The target is the glyoxalase/bleomycin resistance protein/dioxygenase from Burkholderia.

Target sequence: MTETTPTMKLNHLSFPSADTLATARFFERYLGFTIAGSWDKSWILKRPGFDVVIDHVGDGVPAWPTNFHVGFELPSLDAVHALFARFKEEGVAMETDVFNNGRGSRFFCRAPGGVMFELNTRADAAPEYQGTFDD

Starting nanobody, numbered sequentially along the chain: QVKLQESGGGLVQPGGSLRLSCASSVPISRFNSLGWYRQAPGKQRELVAGIFNKEIILYADSVKGRFTISRDDAKNTVFLQMNSLTTEDTAVYYCNAFKKVGGDLLEYWGQGTQVTVSS

Backbone model:
Amino acid sequence: MTETTPTMKLNHLSFPSADTLATARFFERYLGFTIAGSWDKSWILKRPGFDVVIDHVGDGVPAWPTNFHVGFELPSLDAVHALFARFKEEGVAMETDVFNNGRGSRFFCRAPGGVMFELNTRADAAPEYQGTFDD
Amino acid sequence: QVKLQESGGGLVQPGGSLRLSCASSVPISRFNSLGWYRQAPGKQRELVAGIFNKEIILYADSVKGRFTISRDDAKNTVFLQMNSLTTEDTAVYYCNAFKKVGGDLLEYWGQGTQVTVSS
């Protein structure tokens, strides 16, 4: 009997937020999602092929594992710098400056509600990292 | 079976107004959210206006102050009043209803109605 990995698609992510509406609006404004529905102060957002659910967790602040984050790839170095400048100007909570340690330029920030994001590009990655995330 | 049917689309000049209606075959009070979405050729479908969690009203920034979503539960109908239309508002407009049932998220869509803003 030959074991094979079944065909599957990563189709959603669900995570908590201290301020679910503010998180949902951040995803809509900056990350290419459309707000699709809400129930019990939770929200579902959609983009082609991938959903995000923002869970209401009552009055508490979510406890995040160290370095938990979601990454978004941008098509170019200019796009990374433009988004970084826009986020700074608009008061997004920035975790880092733009940096490149060989893996391509990136920065980290937090959405309202506490979730951390990485915005990156491979456009200026060292050759050994150009294939990162390729099929 | 839930059916949603849009009406009120058409051709209008810039600066004009239209009112879209979405009739539901079931009471709209059964839905967690009701909304209007639009899709222009070659673009992603986007939220125009919605009534979320029965009471939170959101508008796309591009339509805020010009469009008004409303509902009439007695008539099982959701409306979109569109004023001060521009060519950028040209799209197919879709009515949407959303319901959470247990762990399931159920969406219902109308067929869409074309809005064309042209001089």

All structures and effects on binding were computed rather than measured, and may be mistaken.

The first mutant combined R30S in CDR1 with N53E in CDR2 and was predicted to bind better than the start. Binder position 30 made no lasting contact either way. Glu53 kept the asparagine's contact with target Trp39 and its hydrogen bond to the Asp40 backbone, and also reached Ser38. The extra contact may have outweighed the nearby negative charge of Asp40, though neither change was tested alone. This became the working design.

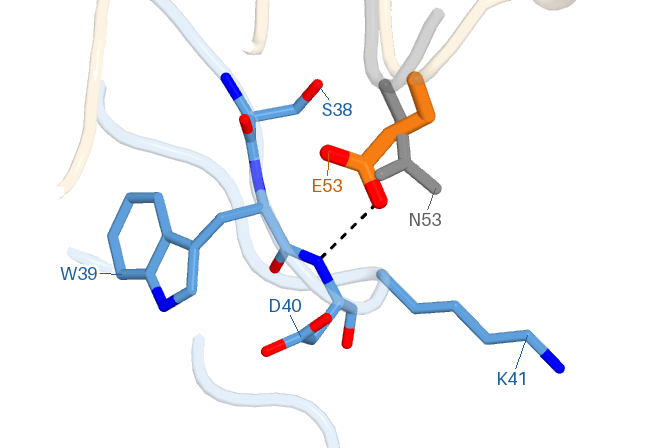
N53E beside target Ser38 to Lys41, with the old side chain gray, the new one orange and target residues blue. These views use one predicted model apiece and draw its polar contacts as dashes; the description keeps to bonds found in a majority of the models.

L105M, in CDR3, left the ranking about level and was not kept. Leucine had rested against target Trp39; methionine touched Ile44 as well, to no evident benefit.

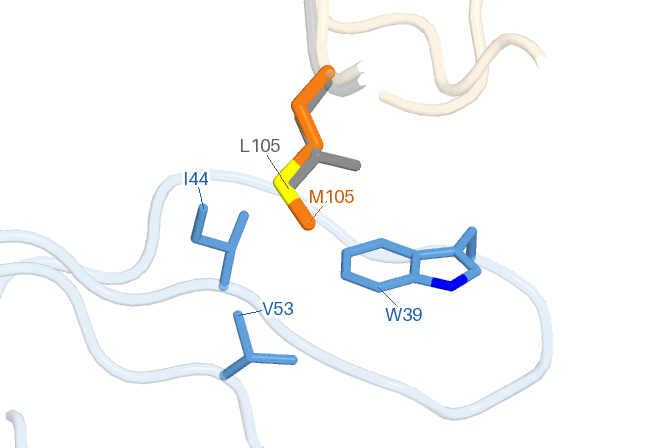
L105M with target Trp39, Ile44 and Val53.

With S33L in CDR1 and E53H, predicted affinity was far lower. Binder Ser33 and Glu53 had hydrogen-bonded to target Ser38 and Asp40, respectively. The mutant could not be placed reliably, leaving no new contacts to interpret.

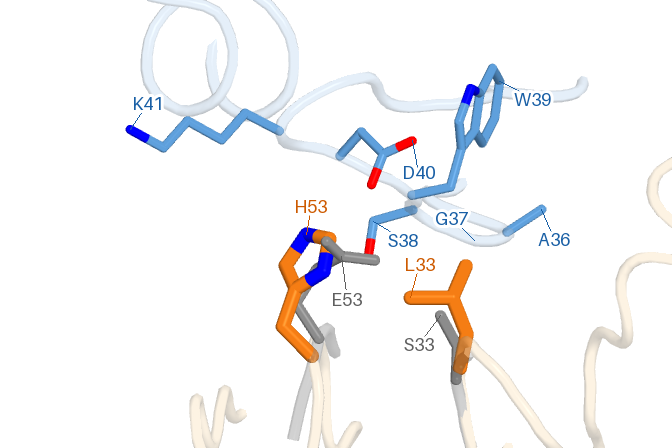
S33L and E53H laid onto the earlier pose, beside target Ala36 to Lys41.

E53D, with G103R in CDR3, scored above the working design, and both changes were carried forward. The shorter Asp53 kept the glutamate's contacts, settled against target Asp40 and added a hydrogen bond to the Lys41 backbone. Binder Asn32 also met target Trp39, while Ser33 kept only its bond to the target's Ser38 backbone. Position 103 had no stable contact before or after, so a closer fit to the target loop seemed the likelier explanation, although the pairing left that unproven.

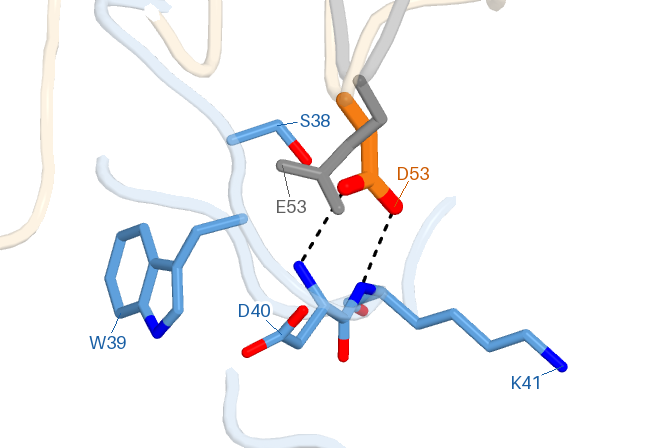
E53D with target Ser38, Trp39, Asp40 and Lys41.

Pairing D53I with E107D in CDR3 was predicted to diminish binding sharply. The nanobody took a different pose, with Ile53 against target Ile44 and away from the loop, to which its side chain could offer no hydrogen bonds. Binder Glu107 had formed a salt bridge with target Lys46, whereas Asp107 found no steady partner.

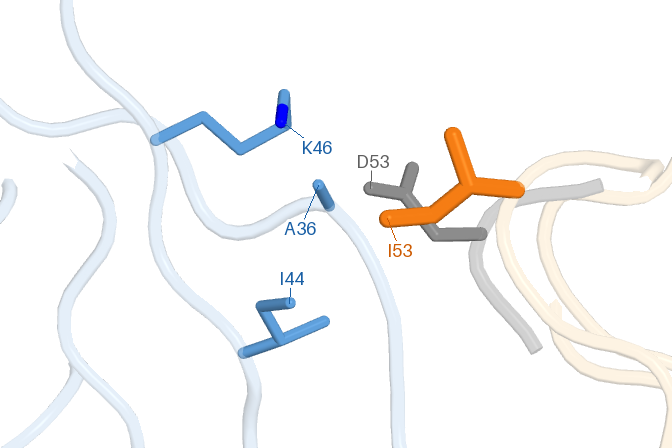
D53I near target Ala36, Ile44 and Lys46, with the old binder laid onto the new pose.

The K100Y mutant, altered in CDR3, scored about the same and was set aside. Lysine and tyrosine both lay against target Trp39, suggesting that this contact did not need a positive charge.

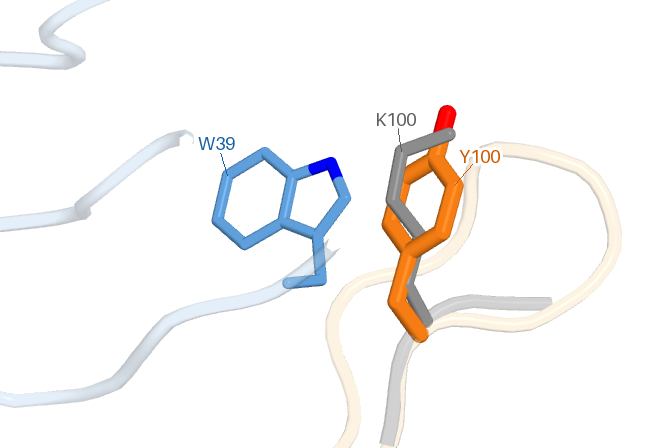
K100Y beside target Trp39.

S33H together with L58W in CDR2 ranked lower. His33 still hydrogen-bonded to target Ser38 and now touched Gly37, but binder Phe52 lost contact with both, as though crowded out. Binder Leu58 had sat against target Leu21 and Trp43; the bulkier tryptophan lay instead on helical Arg25 and Glu28. Either shift could have been costly.

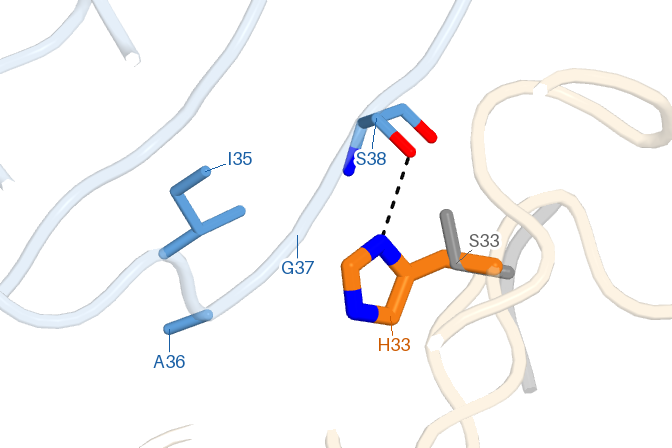
S33H along target Ile35 to Ser38.

A mutant carrying N32Y in CDR1 and K100P was predicted to bind far worse. Both positions touched target Trp39 before and after, so the contacts did not explain the drop. Proline restricts the backbone and might have strained CDR3, but the tyrosine could also have been responsible.

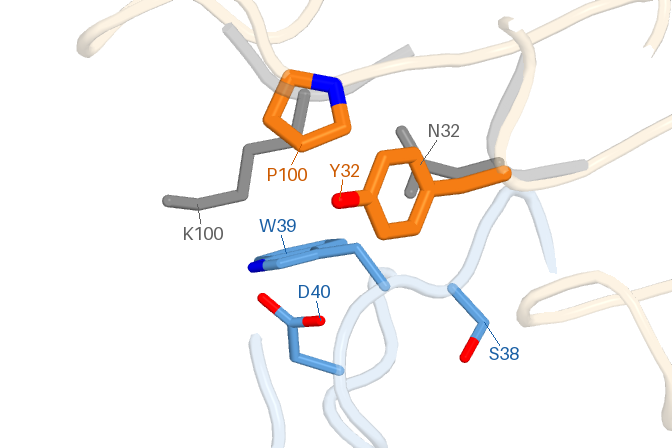
N32Y and K100P with target Ser38, Trp39 and Asp40.

E107F alone was predicted to boost binding and entered the working design. Phenylalanine gave up the salt bridge to target Lys46 but stayed against that residue and also covered Ala36 and Ile44. Binder framework Tyr37 gained a hydrogen bond to the target's Ala36 backbone. These strand residues, including the lysine's hydrocarbon stem, apparently formed a greasy patch that rewarded a ring more than a charge.

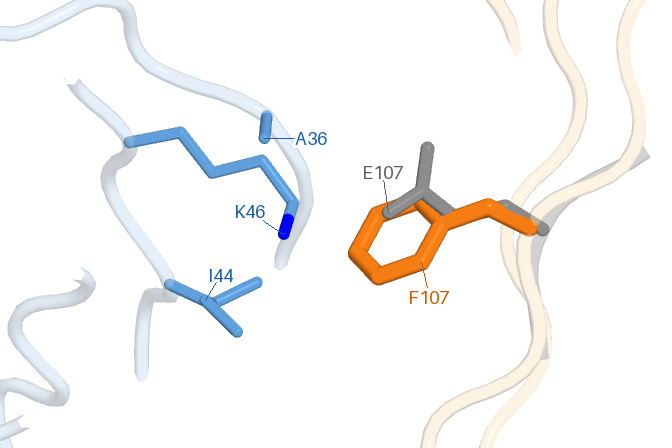
E107F with target Ala36, Ile44 and Lys46.

S33L, this time by itself, scored far below the new working design. Leucine lost the serine's bond to the target's Ser38 backbone and only grazed Ala36 and Gly37, while binder Tyr37 lost its bond to target Ala36. There was probably too little room against this strand for a larger side chain.

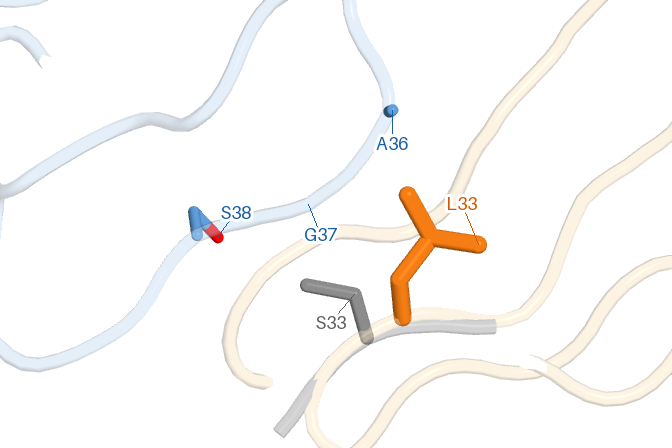
S33L with target Ala36, Gly37 and Ser38.

Predicted affinity was lower with F98S in CDR3. The phenylalanine had spread across target Gly37, Ser38 and Trp39, whereas serine scarcely reached Gly37. New hydrogen bonds from binder Ser33 and Asp53 to target Ser38 evidently did not make up for the ring.

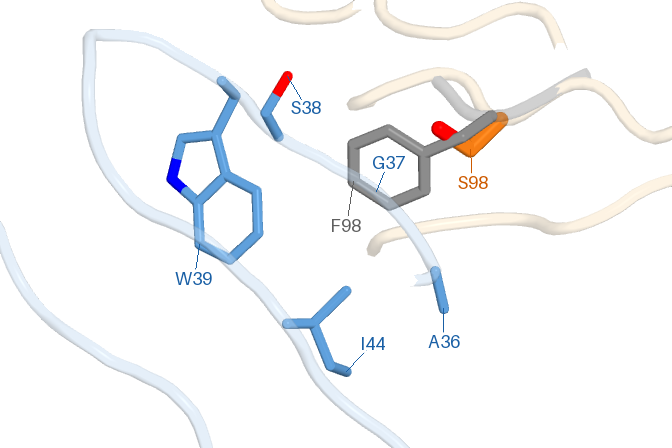
F98S with target Ala36 to Trp39 and Ile44.

The CDR2 changes F52V and L58F together ranked far lower. Val52 retained target Ser38 and Trp43 but no longer reached Ile35 and Gly37, and Phe58 traded target Leu21 and Trp43 for Ile35. Binder Tyr37 and Asp53 also lost contacts, suggesting that the disturbance spread along the interface.

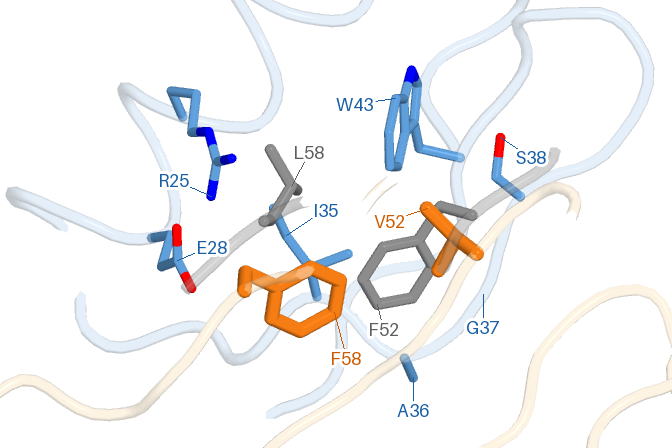
F52V and L58F with target Arg25, Glu28, Ile35 to Ser38, and Trp43.

D53H with K100L was predicted to bind worse. Leu100 stayed on target Trp39, as lysine had, but His53 merely brushed the loop and lacked the aspartate's bonds to the backbone of target Asp40 and Lys41. That pointed toward position 53 without isolating it.

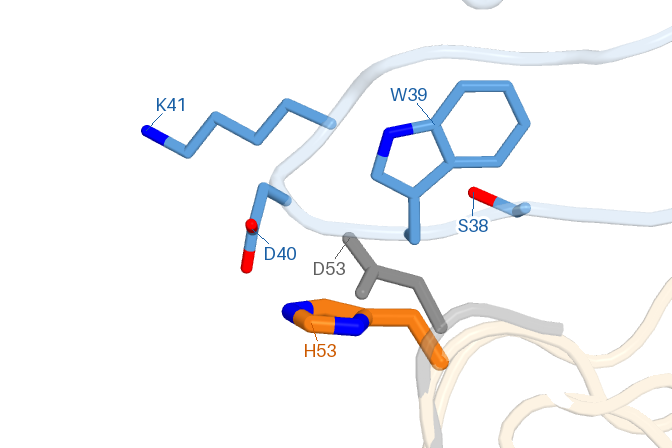
D53H beside target Ser38 to Lys41.

Combining L58V and F107I lowered predicted affinity. Val58 touched target Arg25 in place of Leu21 and Trp43, and Ile107 kept only a glancing contact with target Lys46. Both changes preserved hydrophobicity, so reach and shape presumably mattered at one or both sites.

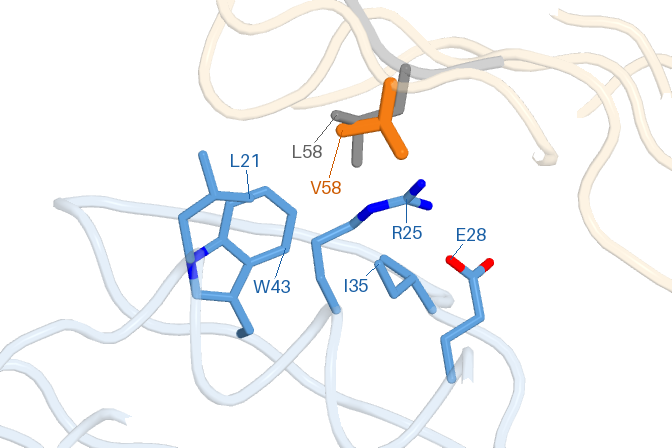
L58V among target Leu21, Arg25, Glu28, Ile35 and Trp43.

L58E plus L105F ranked about even with the working design, which stayed as it was. Glu58 exchanged the leucine's nonpolar contacts for a salt bridge with target Arg25, while Phe105 kept target Trp39 and Ile44 and added Val53. Both changes may have been neutral, or one may have offset the other.

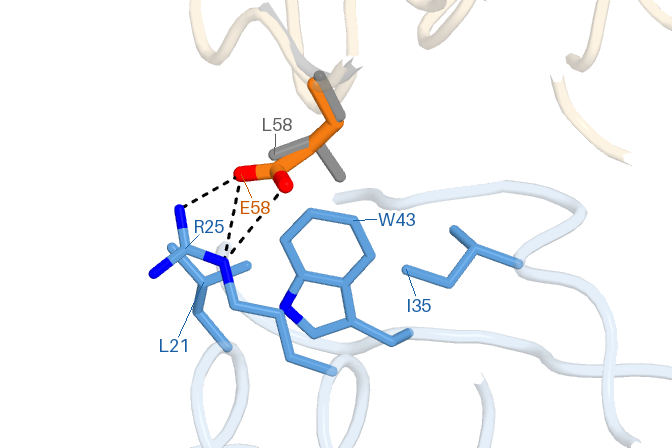
L58E with target Leu21, Arg25, Ile35 and Trp43.

F98N scored below the working design. Asparagine hydrogen-bonded to the target's Ala36 backbone but gave up the ring's contacts from Gly37 to Trp39. As with serine, a small polar group seemed a poor substitute for a broad face over the glycine.

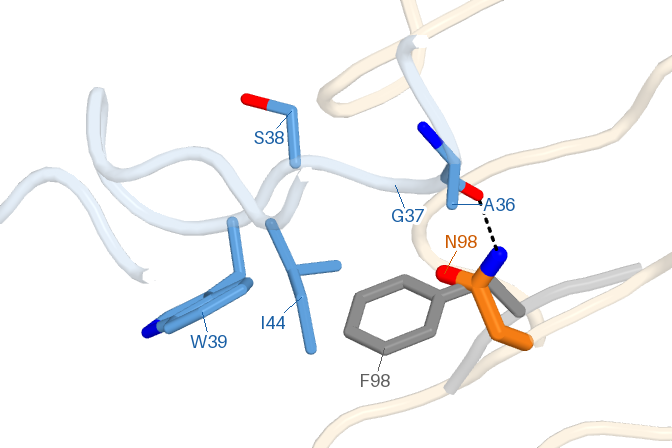
F98N with target Ala36 to Trp39 and Ile44.

S33R was predicted to diminish binding greatly. Serine had bonded to the target's Ser38 backbone, but with arginine no dependable pose emerged. Crowding was a plausible cause, in keeping with the leucine and histidine mutants.

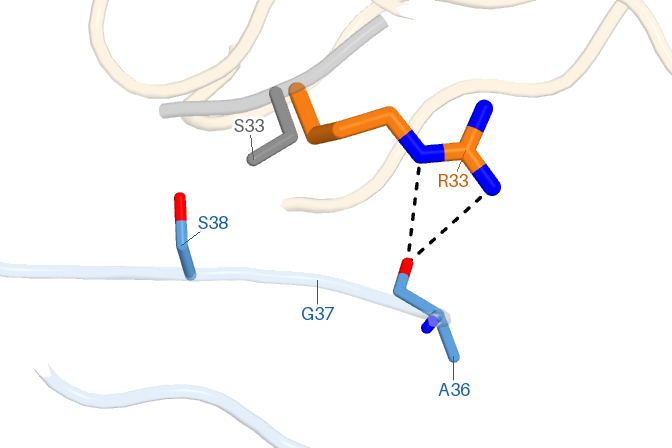
S33R with target Ala36, Gly37 and Ser38.

The best design carried R30S, N53D, G103R and E107F relative to the start. It ranked far higher than the starting nanobody, and its interface was modelled with confidence.

Final sequence: QVKLQESGGGLVQPGGSLRLSCASSVPISSFNSLGWYRQAPGKQRELVAGIFDKEIILYADSVKGRFTISRDDAKNTVFLQMNSLTTEDTAVYYCNAFKKVGRDLLFYWGQGTQVTVSS

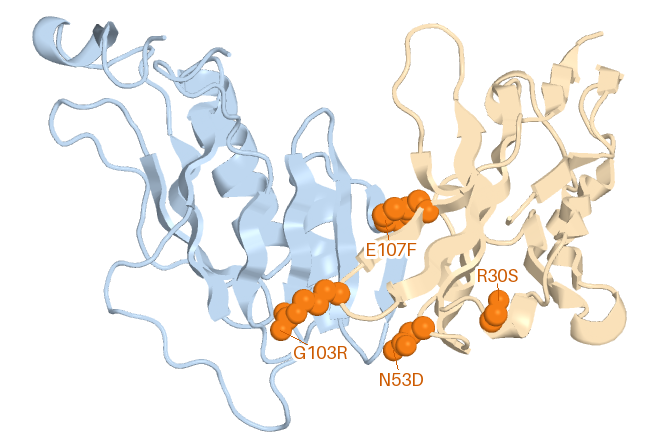
The final complex, with the target pale blue, the binder pale orange and side chains that differ from the start as orange spheres.

Overall, the predictions favored a binder that lay close along the target's Thr34 to Trp39 strand, hydrogen-bonding to its backbone and covering the nonpolar surface alongside. On the binder, that meant a small serine at 33, accompanied by the unvaried Tyr37, and phenylalanines at 98 and 107. Paired changes also supported an aromatic residue at 52 and a short hydrogen-bonding aspartate at 53, despite the like charge of target Asp40.

Elsewhere the predictions allowed some latitude: binder position 100 accepted tyrosine, 105 accepted methionine, and Leu58 could give way to glutamate when paired with Phe105. They disfavored bulk at 33 and small polar residues at 98. Less certainly, because these changes came in pairs, they argued against valine at 52, isoleucine or histidine at 53, aromatics or valine at 58, aspartate or isoleucine at 107, and Tyr32 together with Pro100.